# A nanobody against a Caulobacteraceae ketosteroid isomerase

The starting design was a 119-residue nanobody that met its target, a ketosteroid isomerase from Caulobacteraceae, with all three CDRs and part of its framework. Every structure here was predicted, and the effect of each change was deduced from that model of the interface, not measured.

Target sequence: MQTRRALIETLYEAYNRRDVAALVAALDPGVEWTNQLDGELLKGPEAVAEFWKSQFEVMLIEASPVAFEDLPDGRVAVSVAQTMRRADGQLWGSDHVTHTVTFGPSGLILKMEAS

Starting nanobody: QVQLQESGGGLVQAGGSLRLSCAASGSIGKPLVEGWYRQAPGKLRELVAAIFGNGITNYADSVKGRFTISRDNAKNTVYLQMNSLKAEDTAVYYCNAIINRGTIPNDYWGQGTQVTVSS

Predicted complex (target, then binder):
């Protein structure tokens, strides 16, 4: 669905420019966000925003969606190429992850899972 | 408060091996990424190897196939096994970790350990 993909692309664009307000605008008030590196669950837009703000102080991830798959249950699986750097610019590495996105009734992101 | 302590450095003949250890004390967080950097005199500090919280590893091209990073979760310790050492591996090796304390990730560095490879 073009609208769902457009929202996801906007999310990654906002993430890559570190625009927390734009990121939060994409989140359903009931959002549950799983941190891709440690598996911890963040509940609600405020908790997710607080984590992002703190993360940008120490670690910068550049995330590029490279493929989208619509799942039968209405979720979207996103293949993401990412580069992880320290805040001072030194590289940690590059990786690929899959983000699986669930949308709420408002069309906003209700759940983010990583694998 | 988290402190990182390196050990295992020293003088070794070219072709030899060393195992570096980095023990974290007082940590109650989950590491997002841990690894080793090195710095030789007159050069910039460079990444040697990294291990992420999800288990994925990354290596500098100059050490691939010779160095192995691993983690012992029970001991909160990260290891760097260095085999087939070369003179160009001579440097101070620093342990580094980004560790999530609650919802706030923090950056920690060890004091460094000298590795000297002689011919």
């Amino acid at each position: 669905m073009q609208t769902r993909r457009a929202l996801i692309e906007t999310l990654y664009e906002a993430y890559n420019r570190r625009d927390v307000a734009a990121l939060v605008a994409a989140l359903d008030p009931g959002v549950e966000w799983t941190n891709q590196l440690d598996g911890e669950l963040l509940k609600g837009p405020e908790a997710v925003a607080e984590f992002w703000k703190s993360q940008f102080e120490v670690m910068l991830i550049e995330a590029s969606p490279v493929a989208f798959e619509d799942l039968p249950d209405g979720r979207v699986a996103v293949s993401v190429a990412q580069t992880m750097r320290r805040a001072d610019g030194q590289l940690w590495g590059s990786d690929h992850v899959t983000h699986t996105v669930t949308f709420g009734p408002s069309g906003l992101i209700l759940k983010m899972e990583a694998s | 408060q988290v402190q990182l302590q390196e050990s295992g450095g020293g003088l070794v003949q070219a072709g030899g091996s060393l195992r570096l250890s980095c023990a974290a004390s007082g940590s109650i967080g989950k590491p997002l990424v841990e690894g080793w950097y090195r710095q030789a005199p007159g050069k910039l500090r460079e990444l040697v190897a990294a291990i992420f919280g999800n288990g994925i590893t990354n290596y500098a091209d100059s050490v691939k196939g010779r160095f192995t990073i691993s983690r012992d979760n029970a001991k909160n310790t990260v290891y760097l096994q260095m085999n087939s050492l070369k003179a160009e591996d001579t440097a101070v090796y620093y342990c580094n970790a980004i560790i999530n304390r609650g919802t706030i990730p923090n950056d920690y560095w060890g004091q460094g350990t000298q590795v000297t490879v002689s011919s």

Numbering runs sequentially along each chain and follows no antibody scheme. The target's W92 lay among nanobody residues V33, Y37, L47, A50, F52, N96 and I98, while the neighbouring target R86 formed a salt bridge with nanobody D107. CDR1 and CDR2 met the target loop carrying L37 and D38, and CDR3 rested on the helix bearing target F51, S54, Q55 and V58. Each trial altered the best design so far, called the template, and was compared with it.

## The base of CDR3 and the target's L37 loop

Trial 1 changed N to G at position 96, in CDR3, and predicted affinity held steady. The asparagine had hydrogen-bonded to target R86 and leaned on target W92, which glycine only grazed. New contacts, from nanobody Y37 to the backbone of target L91 and from nanobody D107 to target V58, may have compensated. The template kept its asparagine.

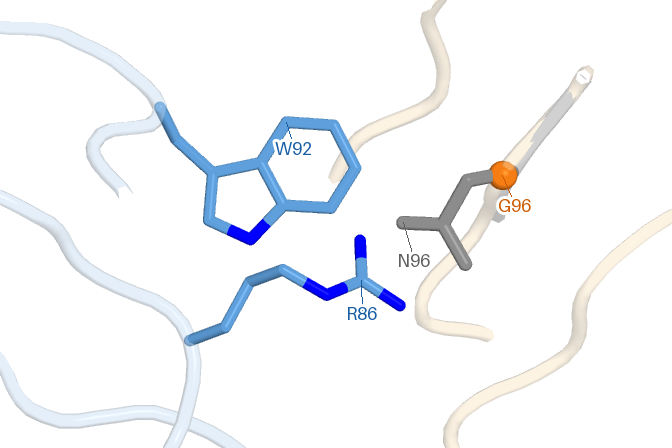
N to G at position 96 beside target R86 and W92, with the old side chain in gray, the new one in orange and target residues in blue. The close-ups each come from a single predicted structure, whose polar contacts are dashed; the text goes by what most predictions agree on, which may be fewer bonds.

In trial 2, G to V at position 53, in CDR2, ranked worse. Valine made fuller contact with target L37 than glycine had, but nanobody N54 lost its backbone hydrogen bond to that same leucine. A side chain here probably disturbed the close approach of the two backbones.

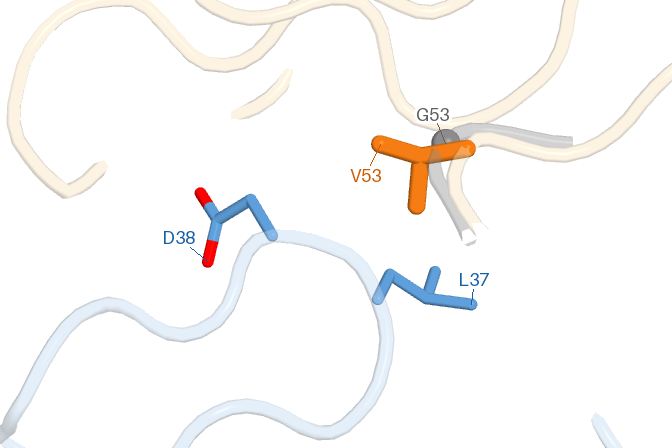
G to V at position 53, with target L37 and D38.

Computed binding went down in trial 3, with K to D at position 30. This CDR1 lysine had lain against target D38 and E40, whereas aspartate merely brushed D38. Placing a negative charge beside acidic residues was the likely cost, and a new contact between nanobody D107 and target V58 did not repay it.

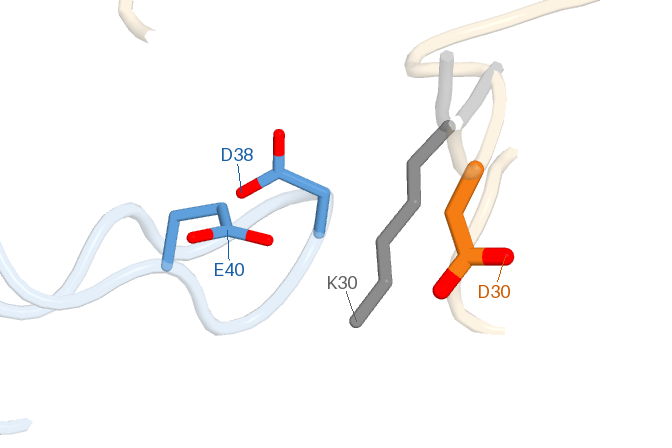
K to D at position 30, with target D38 and E40.

## The hydrophobic centre and the CDR2 turn

Trial 4, I to K at position 98 in CDR3, gave a large predicted loss. Isoleucine had nestled against target V58, M59 and W92. The lysine variant could not be placed on the target reliably, so its contacts are unknown, but burying a charge among those nonpolar side chains would be expensive.

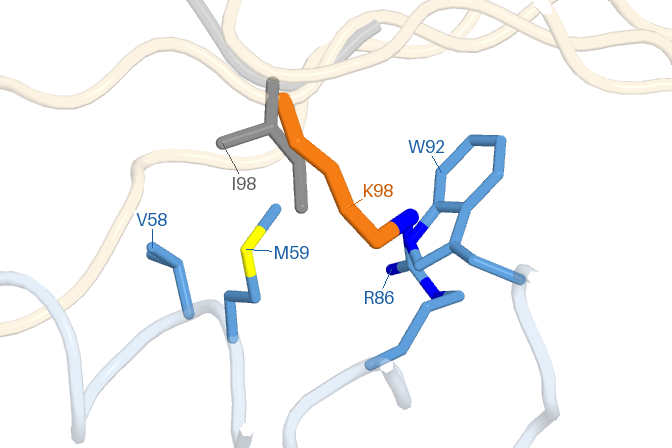
I to K at position 98, laid onto the earlier design's pose, with target V58, M59, R86 and W92.

With G to E at position 53, trial 5 ranked far worse. Here too the prediction settled on no dependable binding mode. Glycine had only skimmed target L37, which suggests that its value lay in its small size or backbone freedom.

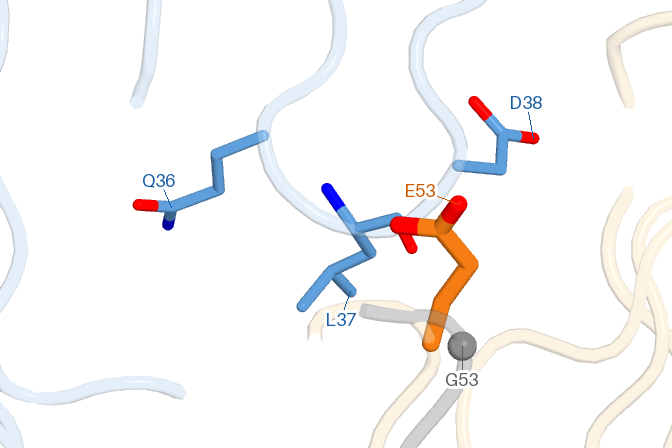
G to E at position 53, with target Q36, L37 and D38.

Trial 6 changed F to Y at position 52, in CDR2, and predicted affinity decreased sharply. Phenylalanine had touched target L37, M84 and W92; tyrosine kept M84 and W92 but lost L37. The added hydroxyl may have been hard to accommodate in this greasy site, although the contacts alone do not account for so large a drop.

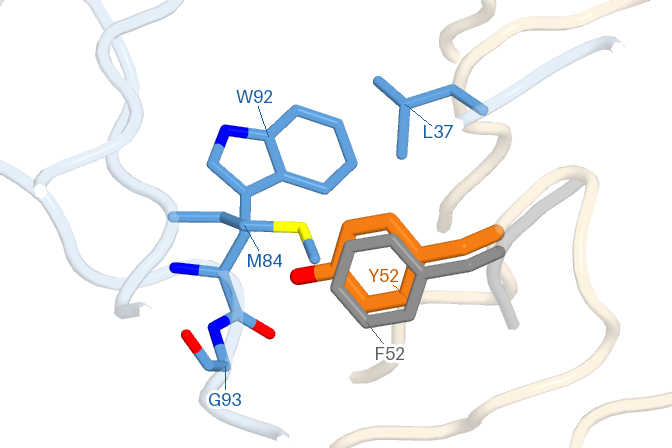
F to Y at position 52, with target L37, M84, W92 and G93.

## Between the target's helix and loop

I to F at position 104, in trial 7, left computed binding about the same. The ring rested on target S54, which the CDR3 isoleucine had scarcely reached. A small polar serine offers an aromatic group little to bury against, and the change was not kept.

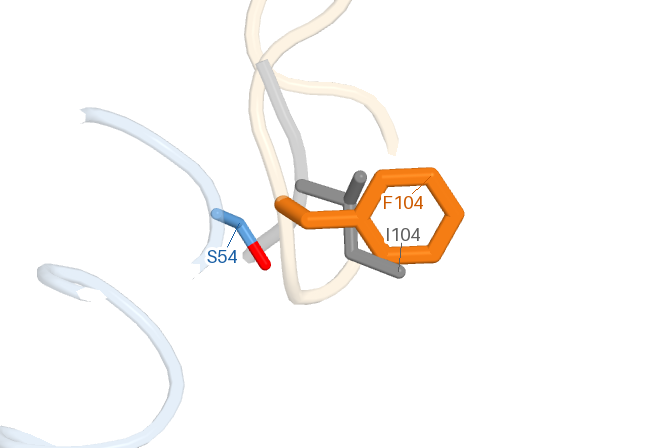
I to F at position 104, with target S54.

Trial 8 changed L to M at position 32, in CDR1, for a predicted gain. Methionine preserved leucine's contacts with target L37 and D38 and also reached target F51. Its longer, flexible chain apparently bridged the loop and the helix, and this design became the template.

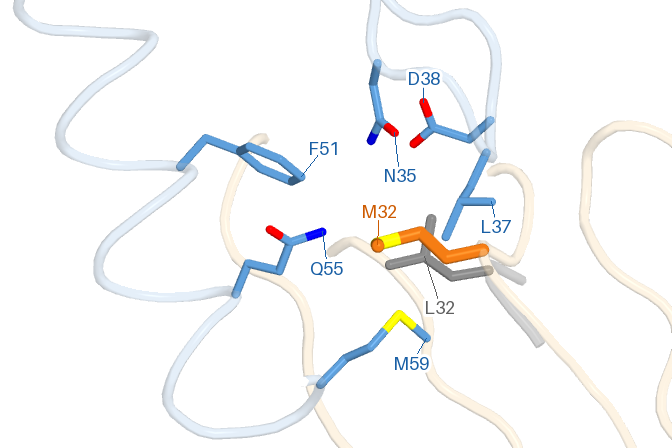
L to M at position 32, with target N35, L37, D38, F51, Q55 and M59.

After I to L at position 98, the design in trial 9 was expected to be a weaker binder. Leucine still met target V58 and M59 but let go of W92, and a new contact from nanobody N100 to target F51 did not make up the difference. Taken with the lysine result, this suggests that the site depended on isoleucine's shape as well as its hydrophobicity.

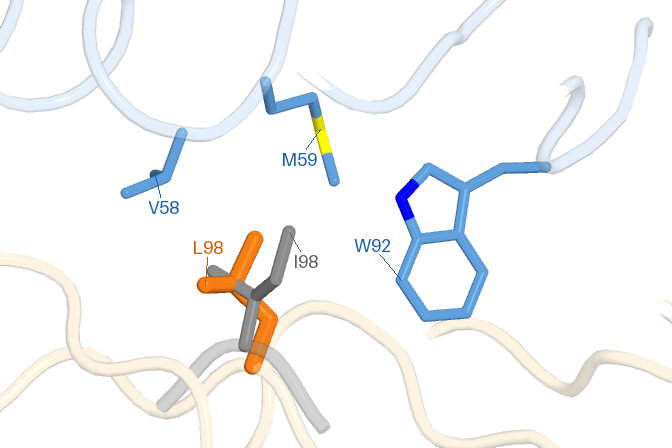
I to L at position 98, with target V58, M59 and W92.

In trial 10, G to D at position 53 sent computed binding far down. In this template the glycine itself made a backbone hydrogen bond with target L37, while aspartate found no lasting partner. The nanobody also lost the contacts of its K30 with target D38, its M32 with target F51 and its F52 with target L37. Every replacement for this glycine had now fared worse, consistent with a tight turn, and the acidic ones may have suffered further from the nearby target D38.

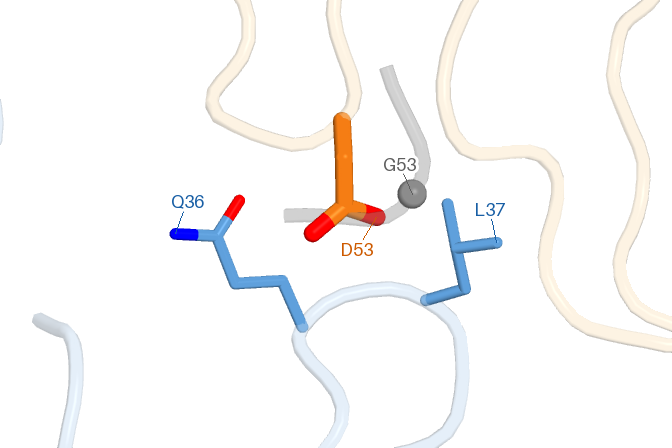
G to D at position 53, with target Q36 and L37.

## The tip of CDR3 and its surroundings

Trial 11, T to G at position 103, ranked better. Threonine had rested on target L42, whereas glycine lay lightly against E50 and F51 of the target helix. Nanobody N100 gained a contact with target F51, and nanobody P105 lost one with target V58. Removing the branched side chain may have let CDR3 settle more comfortably, and the glycine was carried forward.

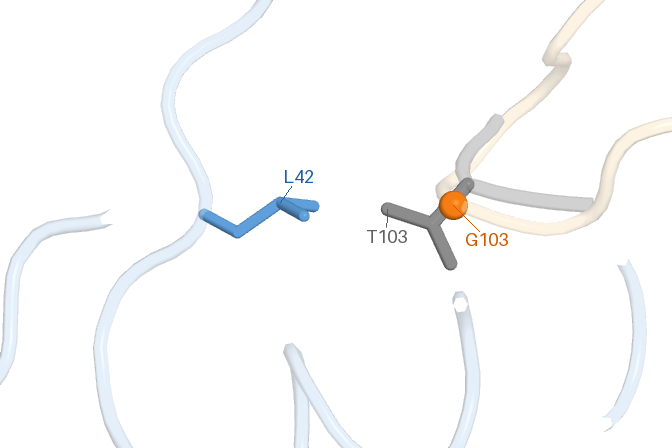
T to G at position 103, with target L42.

Predicted affinity decreased in trial 12, with G to V at position 103. Valine pressed against target L42 and E50, and nanobody P105 regained target V58, partly restoring the threonine arrangement. Both beta-branched residues thus trailed glycine despite their firmer contacts, which points to loop conformation as the more important factor.

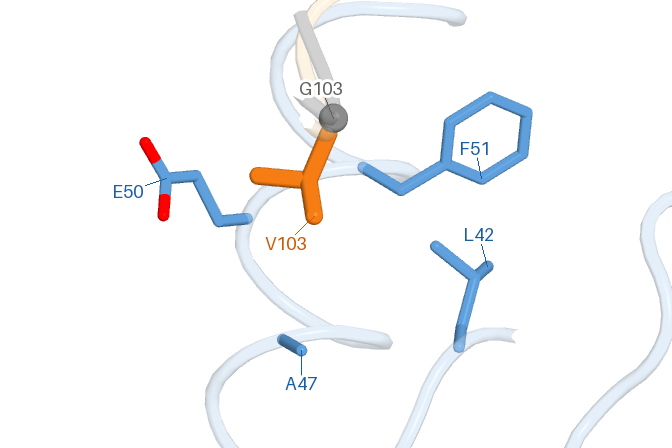
G to V at position 103, with target L42, A47, E50 and F51.

Trial 13 changed N to F at position 106 and ranked level with the template. Asparagine had been at the margin of target V58, and phenylalanine made no consistent contact, so this position seemed to contribute little. Asparagine stayed.

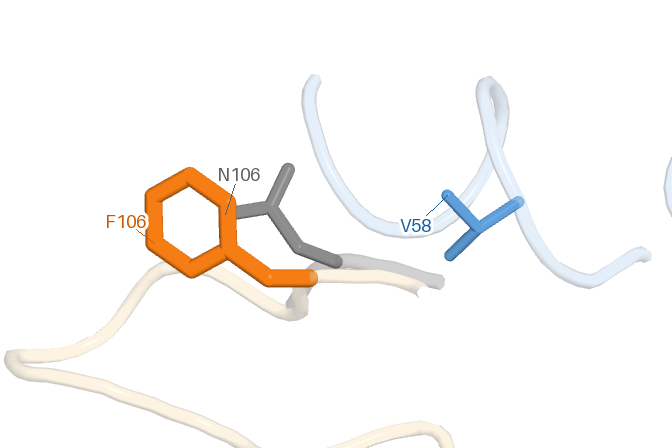
N to F at position 106, with target V58.

## CDR2 and CDR3 against the target's strands and helix

F to P at position 52, in trial 14, brought neither a predicted gain nor a loss, and was not adopted. Proline retained target M84 but gave up L37 and W92. Neighbours may have filled in: nanobody N54 traded its backbone hydrogen bond with target L37 for a packing contact, nanobody N58 leaned on target W92, and nanobody L47 gained a backbone hydrogen bond with target Q90. Since proline also lost L37, tyrosine's poor showing more likely came from its extra bulk or polarity.

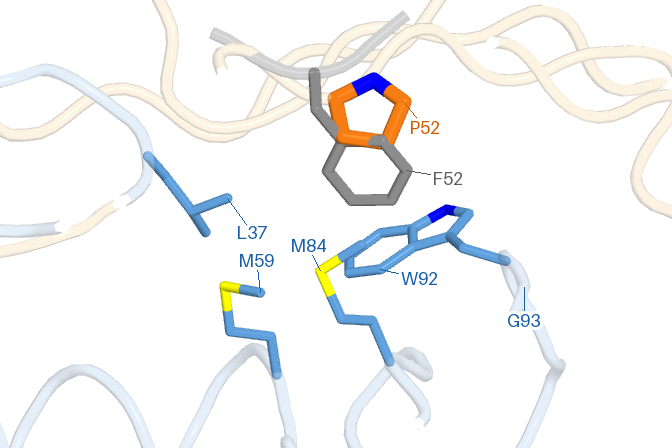
F to P at position 52, with target L37, M59, M84, W92 and G93.

Computed binding went up in trial 15, with P to V at position 105. Valine kept proline's contacts with target F51, S54 and Q55 and added a backbone hydrogen bond with S54, while nanobody G103 formed one with the backbone of target F51. Replacing proline frees an amide NH and loosens the chain, which plausibly helped CDR3 fit the helix. This became the new template.

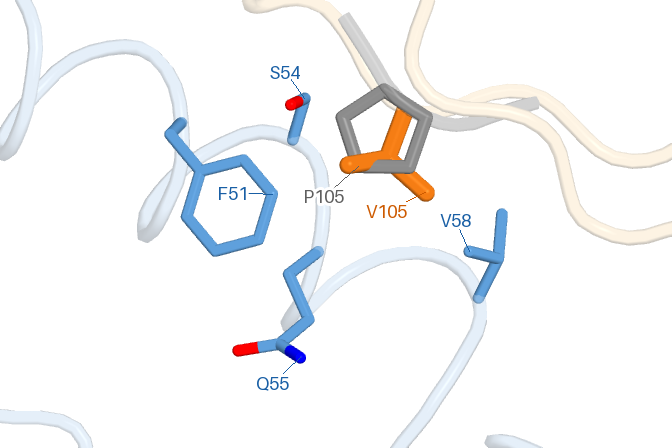
P to V at position 105, with target F51, S54, Q55 and V58.

Trial 16, N to T at position 96, made no clear difference to predicted affinity. Threonine maintained the hydrogen bond to target R86 and, along with nanobody Y37 and A50, gained packing against target W92. Nanobody Y37 moved its hydrogen bond from W92 to the backbone of target L91, and nanobody G103 lost its bond to target F51. These shifts seemed to cancel, and the template stood.

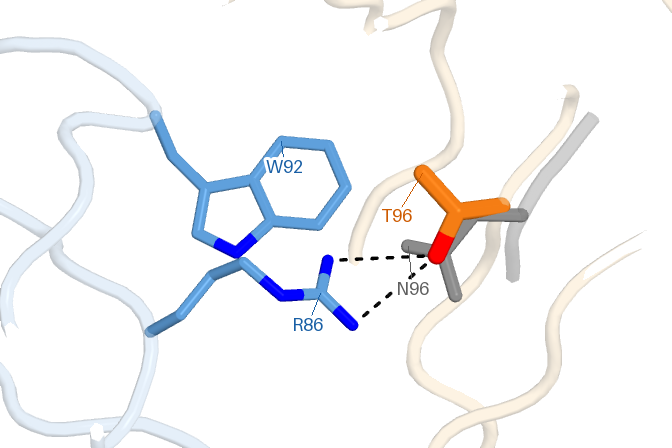
N to T at position 96, with target R86 and W92.

With P to A at position 31, in CDR1, trial 17 ranked about the same. Both residues made only glancing contact with target L37 and D38. A new hydrogen bond from nanobody Y37 to target R86 brought no evident benefit, and proline was retained.

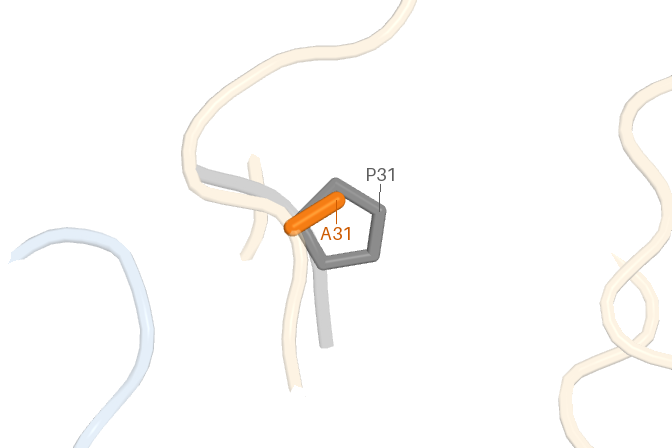
P to A at position 31, with no target residue near enough to be drawn.

## The whole interface

The best design was the template from trial 15, combining L to M at position 32, T to G at position 103 and P to V at position 105. It ranked far better than the start, and its interface was predicted with confidence.

Final nanobody: QVQLQESGGGLVQAGGSLRLSCAASGSIGKPMVEGWYRQAPGKLRELVAAIFGNGITNYADSVKGRFTISRDNAKNTVYLQMNSLKAEDTAVYYCNAIINRGGIVNDYWGQGTQVTVSS

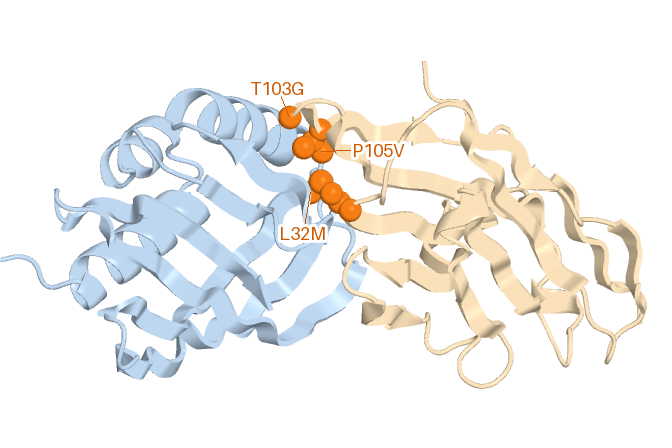
The final complex, with the target in pale blue, the nanobody in pale orange and the side chains that differ from the start as orange spheres.

Against this target, the predictions favor a closely fitted nonpolar centre. That means isoleucine at binder position 98 against target V58 and W92, and methionine at 32 reaching from target L37 to F51, Q55 and M59. Binder position 52 suits phenylalanine and tolerates proline. The modelled interface also prefers glycine at binder positions 53 and 103, where the backbones approach closely, and valine over proline at 105 along the target helix.

Around this centre, binder K30 suits the acidic patch at target D38. The salt bridge from binder D107 to target R86 persisted in the final model, though it was never tested directly. Binder positions 31, 96, 104 and 106 were indifferent to the changes tried. The predictions argue against lysine or leucine at binder position 98, tyrosine at 52, acidic residues at 30 or 53, and beta-branched side chains in place of either glycine.